Engineer: The target is a bacterial ABC transporter permease: MYKIDPAKTELAEEFKANPFGPHSAELQKVLNVMRWEPMEGKHVLVNTVPHKEWCLAQLPGKRGVPVTLHEDVKFTDLGEAEWHIFKIRWKKHTGVELEG

The starting design is an 88-residue minibinder: GLERRQMRFFTRMVGWGNDQAFAAVVRDALFGEPPEEVEEVVRELLKMYRALRKGASEEDVRRAYRRLVERFAENSRIREALEELAAQ

Backbone model:
């Protein structure tokens, strides 16, 4: 399994500058690892207002439990929202916080 | 194949009974892809999910899913995401 290298912050800079691609091959490997994290407790985005608002949330991972919305963390720009998720996942995988 | 795995995934997610969770899982399978394509996939899969919850025939849903896959036949990233989603 690909292991995210915390020293390669240029990959994070690439994502921040161009969240919707196209992406370099190594950045795509980072994104694949992040996409396929286990569902229980996974930080995801919920589209709370179509095309206009996204909210940070966490998946429950079990039947009958609703998604946990972090209603104090909302975005009107999807690129910012995806960058926020990217930073959470980067820290989870590397132990290192990204700035910005 | 892919179609059979996708129907199994739908069945598991119908057990959750939660449109919002389903949509979020699908959207996240396409994390970092262009928003227009992401929203189209989410919209279509959500329609299929809702139809199954309301008792639509498996064959009708399989047909709709085939059309979605054909729509993205030349988009390898979306196709890969659909394959991985179906494997969950």
């Amino acid at each position: 399994m690909y292991k995210i290298d915390p020293a390669k912050t240029e990959l994070a800079e690439e994502f921040k500058a161009n969240p919707f691609g196209p992406h370099s091959a190594e950045l795509q490997k980072v994104l694949n690892v992040m996409r396929w994290e286990p569902m229980e407790g996974k930080h995801v985005l919920v589209n709370t207002v179509p095309h206009k608002e996204w909210c940070l949330a966490q998946l429950p991972g079990k039947r009958g439990v609703p998604v946990t919305l972090h209603e104090d963390v909302k975005f009107t720009d999807l690129g910012e929202a995806e960058w926020h998720i990217f930073k959470i996942r980067w820290k989870k995988h590397t132990g290192v916080e990204l700035e910005g | 194949g892919l179609e059979r795995r996708q129907m199994r995934f739908f069945t598991r997610m119908v057990g959750w009974g939660n449109d919002q969770a389903f949509a979020a899982v699908v959207r996240d399978a396409l994390f970092g892809e262009p928003p227009e394509e992401v929203e189209e996939v989410v919209r279509e899969l959500l329609k299929m999910y809702r139809a199954l919850r309301k008792g639509a025939s498996e064959e009708d849903v399989r047909r709709a899913y085939r059309r979605l896959v054909e729509r993205f036949a030349e988009n390898s990233r979306i196709r890969e995401a659909l394959e991985e989603l179906a494997a969950q």

What does the site look like?

Analyst: Every structure and binding outcome here comes from computation, not experiment. The binder's loop residue Phe31 sits among target Phe15, Leu31, Glu82, Ile85 and Phe86. Binder helix 2 lies against target Trp36, Val44, Val46 and Leu59, helix 1 reaches target Arg63, and helix 5 also meets Trp36.

Engineer: In which direction does the binder replacement Gly32Ser push binding?

Analyst: Sharply downward, in the prediction. Binder Gly32 is a loop residue whose backbone hydrogen-bonds to target Glu82. With serine, the candidate has no reliable placement. The loop may need glycine's small size or unusual backbone angles. The starting design remains the parent sequence.

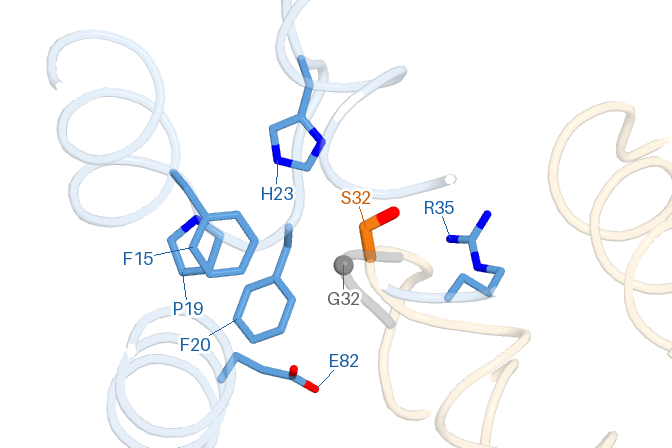
Gly32Ser near target Phe15, Arg35 and Glu82, with the old side chain gray, the new one orange and target residues blue. The close-ups each come from a single predicted structure, whose polar contacts are dashed; a bond that most other predictions lack is treated as absent in the text.

Engineer: State whether Trp16Glu, Gln20Trp and Glu33Ile together are favourable or unfavourable.

Analyst: Strongly unfavourable, as modelled. In the parent sequence, Trp16 rests on target Gly61 and Arg63, Gln20 meets target Val46, and Glu33 forms a salt bridge with target Arg35. No trustworthy complex emerges for the candidate, and the three effects cannot be separated.

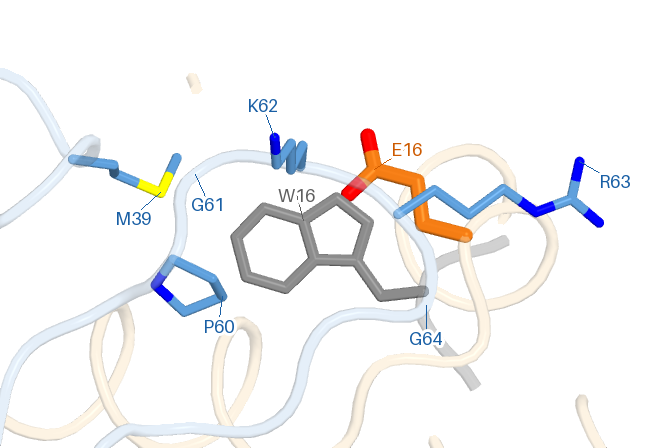
Trp16Glu, laid onto the earlier design's pose, near target Pro60, Gly61 and Arg63.

Engineer: Does Ala29Gln reduce the binder's hold on the target?

Analyst: Yes, the predicted hold is reduced. Ala29, in binder helix 2, fits against target Trp36. Glutamine trades that contact for a backbone hydrogen bond to target Arg35. A small nonpolar group probably suits the indole ring better than a longer polar one, and alanine stays.

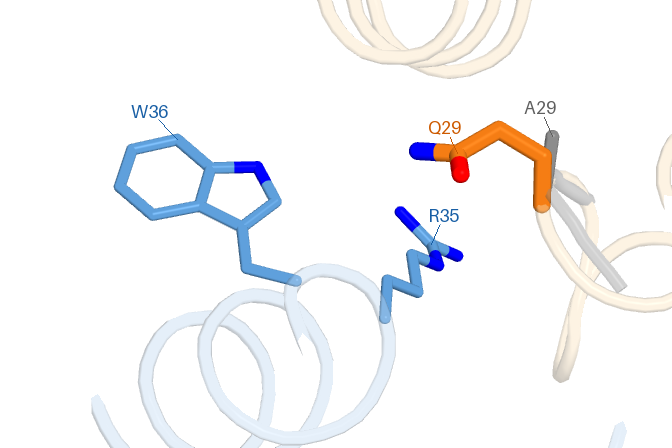
Ala29Gln beside target Arg35 and Trp36.

Engineer: Is binding better after Gly17Ala, or not?

Analyst: Better, yes, by the prediction. Neither residue at this binder loop position keeps a steady contact with the target, so contacts don't explain the gain. Alanine might help by limiting the loop's flexibility. Ala17 joins the parent sequence.

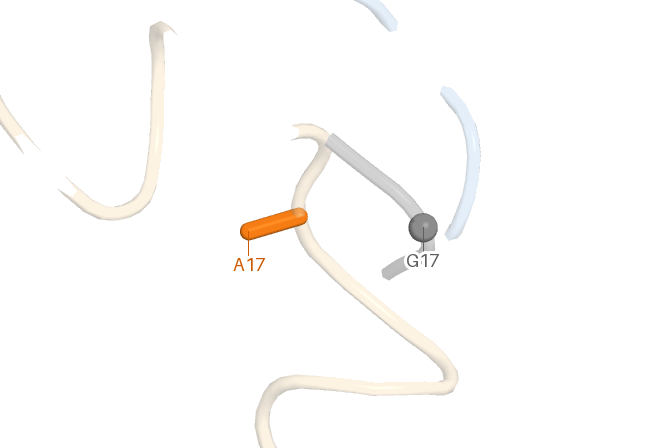
Gly17Ala, with the old binder laid onto the new pose and no target residue close enough to draw.

Engineer: Do Gly32Trp and Gln88Arg push affinity up or down?

Analyst: Far down, as computed. In the parent sequence, Gly32 bonds to target Glu82 and the terminal Gln88 touches target Met39. The candidate finds no dependable binding position. Crowding at position 32 would fit the serine result, though Arg88 may contribute. Neither is kept.

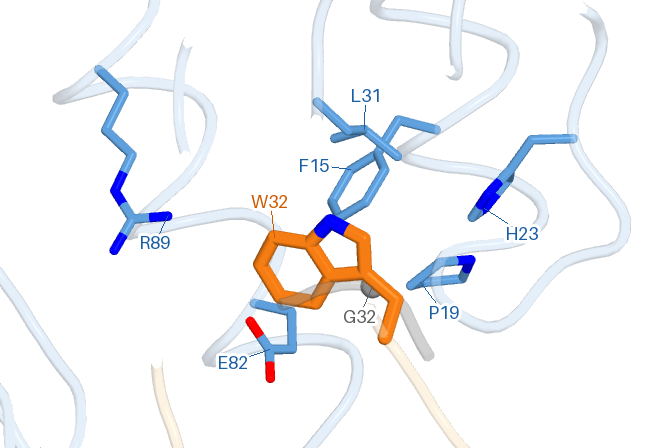
Gly32Trp near target Phe15, Leu31 and Glu82.

Engineer: Assume Gly32Ala and Glu33Asp are introduced. Is binding predicted to drop?

Analyst: Yes, predicted to drop steeply. The complex is too uncertain to show what becomes of the loop's links to target Glu82 and Arg35. Even a methyl group may be too much at position 32, or the shorter aspartate may reach Arg35 poorly. The parent sequence stands.

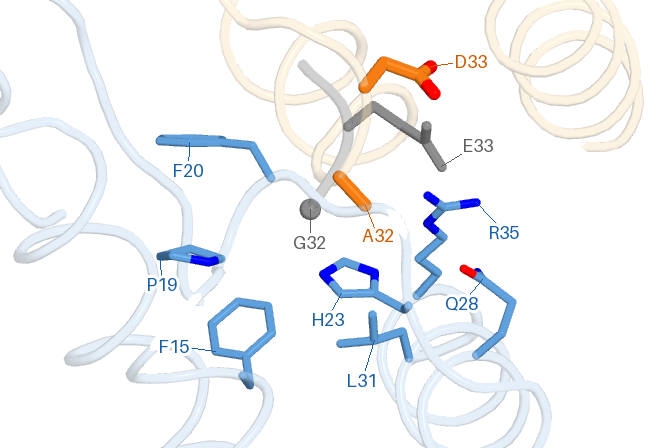
Gly32Ala and Glu33Asp near target Phe15, Phe20 and Arg35.

Engineer: In which direction do Phe31Trp and Glu33Met push binding?

Analyst: Upward, in the prediction. Binder Trp31 keeps phenylalanine's packing partners and its backbone hydrogen bond to target Arg35. It adds packing against target Met34, Arg35 and Arg89, and a hydrogen bond to the backbone of target Glu82, for which the phenyl ring has no donor. Binder Met33 gives up the Arg35 salt bridge and only grazes the target. A better-filled pocket is a plausible explanation, but neither replacement is tested alone. Both enter the parent sequence.

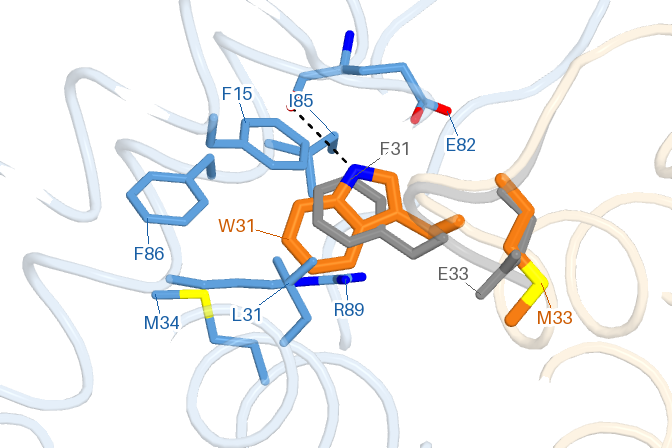
Phe31Trp and Glu33Met, with target Phe15, Met34, Glu82, Phe86 and Arg89.

Engineer: State whether Asp28Gly with Ala29Gly is favourable or unfavourable.

Analyst: Very unfavourable for predicted binding. Binder Asp28 forms salt bridges with target Lys42 and Arg89 and touches Val44, while binder Ala29 meets target Trp36. The glycines merely brush target Arg35, and new packing between binder Ala24 and target Val44 does not compensate. Adjacent glycines may also loosen helix 2. Both are discarded.

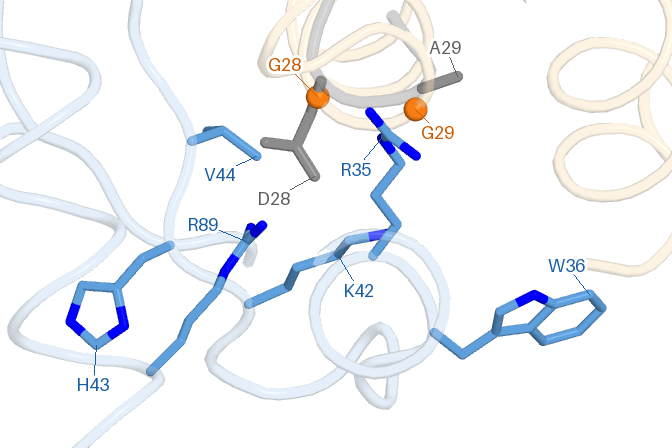
Asp28Gly and Ala29Gly near target Trp36, Lys42, Val44 and Arg89.

Engineer: Do Trp16Asn and Trp31Tyr reduce the hold?

Analyst: Yes, the modelled hold is reduced. Binder Asn16 keeps target Arg63 but loses Leu59 and Pro60. Binder Tyr31 hydrogen-bonds to the backbone of target Glu82 and Phe86, yet no longer packs against Met34, Phe86 or Arg89. The extra hydrogen bonding apparently cannot repay the packing lost at the two positions. Both tryptophans stay.

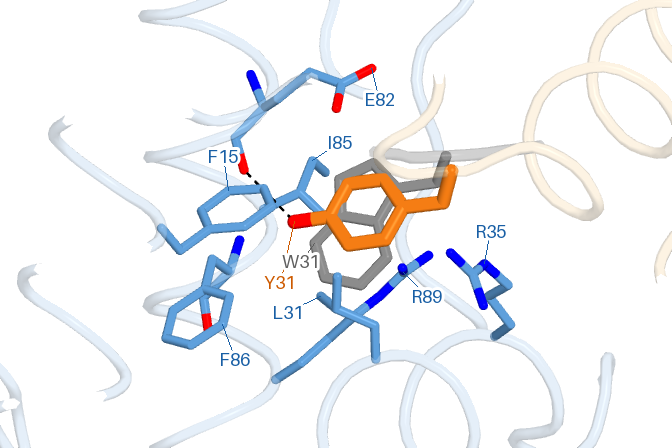
Trp31Tyr among target Phe15, Glu82, Ile85 and Phe86.

Engineer: Is binding better after Leu85Glu, or not?

Analyst: Not. It's predicted to be much worse. Leu85, in binder helix 5, only skims target Trp36, and glutamate makes no lasting contact. Elsewhere, binder Ala29 loses its packing against target Trp36, as does binder Trp31 against target Arg35. New packing of binder Ala17 with target Gly64 and Val65, and of binder Asp28 with target Lys42, does not rescue it. Leucine may support the binder's own fold where a charge fits badly, and it is retained.

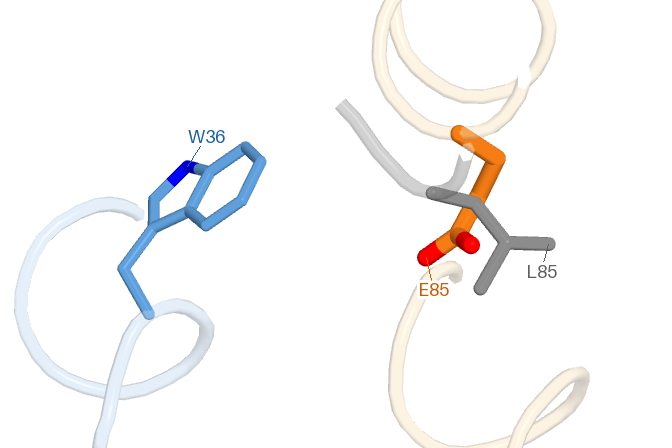
Leu85Glu beside target Trp36.

Engineer: Do Trp16Gln, Gln20Val and Trp31Met push affinity up or down?

Analyst: Down by a wide margin, as computed. Binder Val20 still meets target Val46, but Gln16 keeps only target Arg63. Binder Met31 loses target Leu31, Met34, Glu82 and Arg89, including the hydrogen bond to Glu82. Methionine is hydrophobic but lacks a broad ring, which may account for part of the loss. None carries forward.

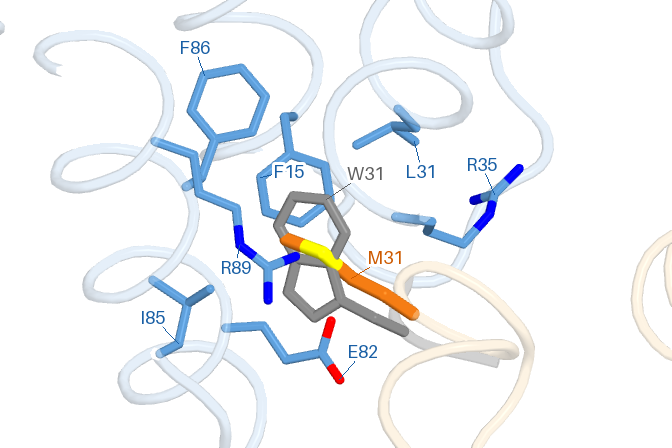
Trp31Met among target Phe15, Arg35, Ile85 and Phe86.

Engineer: Assume Thr11Arg, Ala21Thr and Arg77Glu are introduced. Is binding predicted to drop?

Analyst: No, it's predicted to rise. In binder helix 5, Arg77 only brushes target Phe20, Gly21, His23 and Gln28, whereas Glu77 forms a salt bridge with target Arg35. That arginine thus regains an acidic partner after losing binder Glu33. Binder position 11, in helix 1, has no steady contact either way, and Thr21, in helix 2, adds faint contacts with target Leu59 and Pro60. The bridge is a likely contributor, though it is not isolated. All three join the parent sequence.

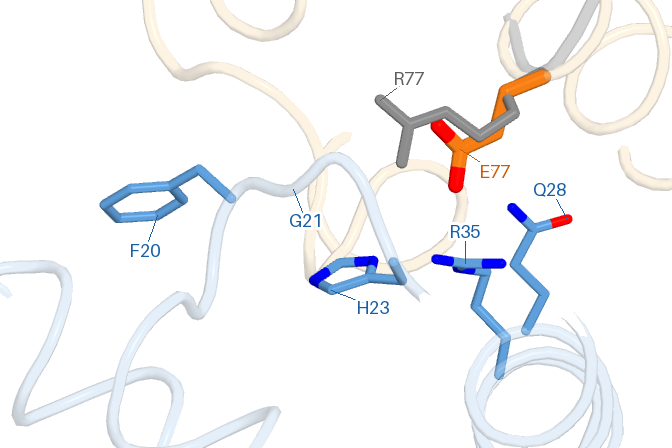
Arg77Glu near target Phe20, His23, Gln28 and Arg35.

Engineer: In which direction do Gly15Leu, Ala29Lys and Met33Gly push binding?

Analyst: Steeply downward, as modelled. Binder Leu15 loses glycine's backbone hydrogen bond to target Arg63, and Gly33 loses methionine's packing against target Arg35. Binder Lys29 keeps target Trp36 and bonds to the backbone of Arg35, but brings a positive charge close to target Lys42, probably causing repulsion. New hydrogen bonds appear elsewhere, yet binder Trp31 loses its bond to target Glu82 and binder Glu77 loses its salt bridge. The cause may be shared, and the parent sequence is unchanged.

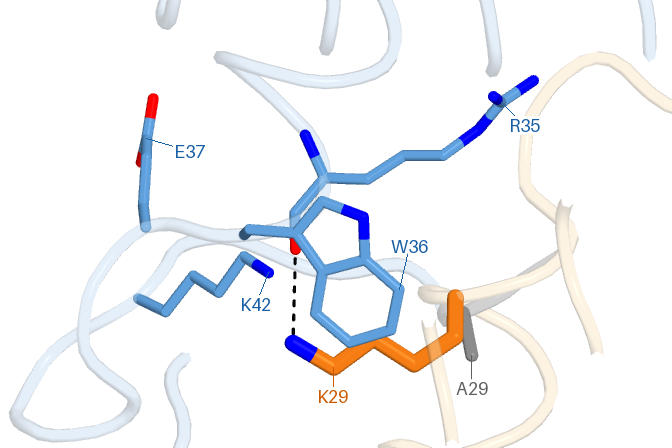
Ala29Lys near target Arg35, Trp36 and Lys42.

Engineer: State whether Ala24Thr, Trp31Arg and Leu85Tyr together are favourable or unfavourable.

Analyst: Highly unfavourable, in the prediction, and no credible complex remains. In the parent sequence, Ala24 lightly touches the target strand from Val44 to Val46, and Leu85 skims target Trp36. Putting arginine into Trp31's largely hydrophobic pocket, beside target Arg35 and Arg89, is a natural suspect, but the other two could also disturb packing. All are dropped.

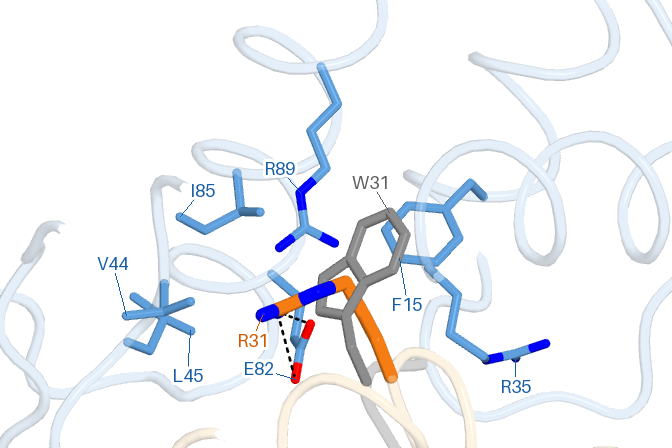
Trp31Arg near target Phe15, Arg35, Glu82 and Arg89.

Engineer: Do Ala24Gly and Gly32Glu reduce the hold?

Analyst: Yes, the expected hold is greatly reduced, and the candidate cannot be placed with confidence. Glycine at 24 may weaken binder helix 2, while glutamate adds bulk and negative charge where binder Gly32 bonds to target Glu82. This matches the earlier candidates lacking Gly32, and neither replacement is kept.

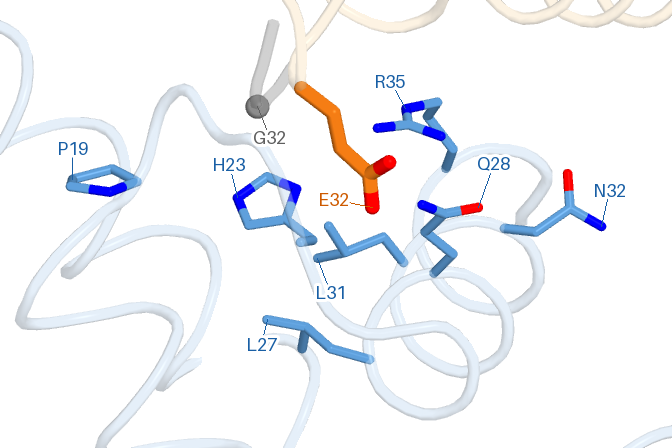
Gly32Glu, laid onto the earlier design's pose, near target His23, Leu31 and Arg35.

Engineer: Is binding better after Trp16Arg and Asp28Gly, or not?

Analyst: Not. It's computed to be far worse. Binder Arg16 keeps target Arg63 and gains a backbone hydrogen bond with Gly64, but loses Pro60. Binder Gly28 forfeits the salt bridges to target Lys42 and Arg89. Binder Ala29 and Gln88 also come off target Trp36, although binder Glu80 and Glu84 gain hydrogen bonds. Both candidates with Gly28 fare badly, which suggests the bridges matter without proving it.

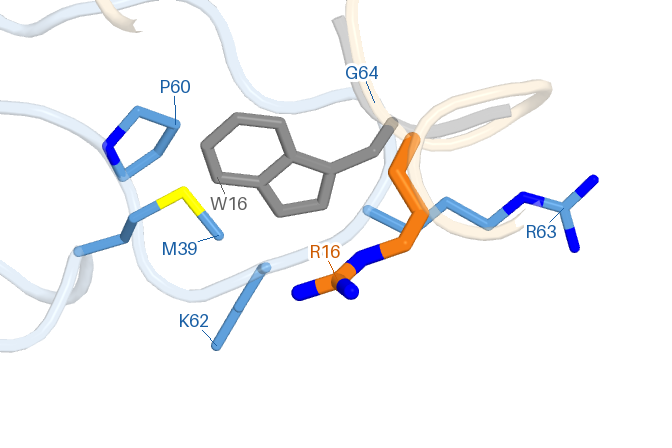
Trp16Arg near target Pro60, Arg63 and Gly64.

Engineer: Which design is best overall?

Analyst: The one carrying Thr11Arg, Gly17Ala, Ala21Thr, Phe31Trp, Glu33Met and Arg77Glu, predicted to bind far better than the start: GLERRQMRFFRRMVGWANDQTFAAVVRDALWGMPPEEVEEVVRELLKMYRALRKGASEEDVRRAYRRLVERFAENSEIREALEELAAQ

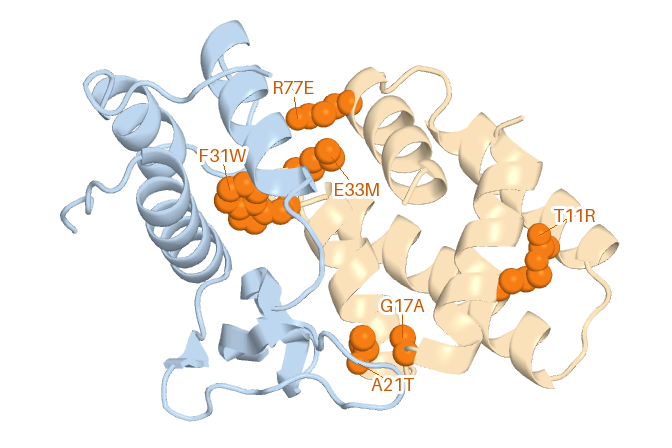
The final complex, with the target pale blue, the binder pale orange and side chains that differ from the start as orange spheres.

Engineer: What does this target want from a binder?

Analyst: The predictions favour a loop with tryptophan at binder position 31, filling the pocket around target Phe15, Met34, Ile85 and Phe86, followed by glycine at 32. They favour acids facing the target's basic residues: Asp28 for target Lys42 and Arg89, and Glu77 for target Arg35. They also favour a small alanine at 29 against target Trp36 and, less certainly, tryptophan at 16 against target Pro60 and Arg63. Binder Ala17 and Leu85 seem to help indirectly.

They disfavour any tested side chain at 32, long polar residues at 29 and an acid at 85. On the evidence of combined replacements only, they also argue against glycine at 28 and against giving up either tryptophan.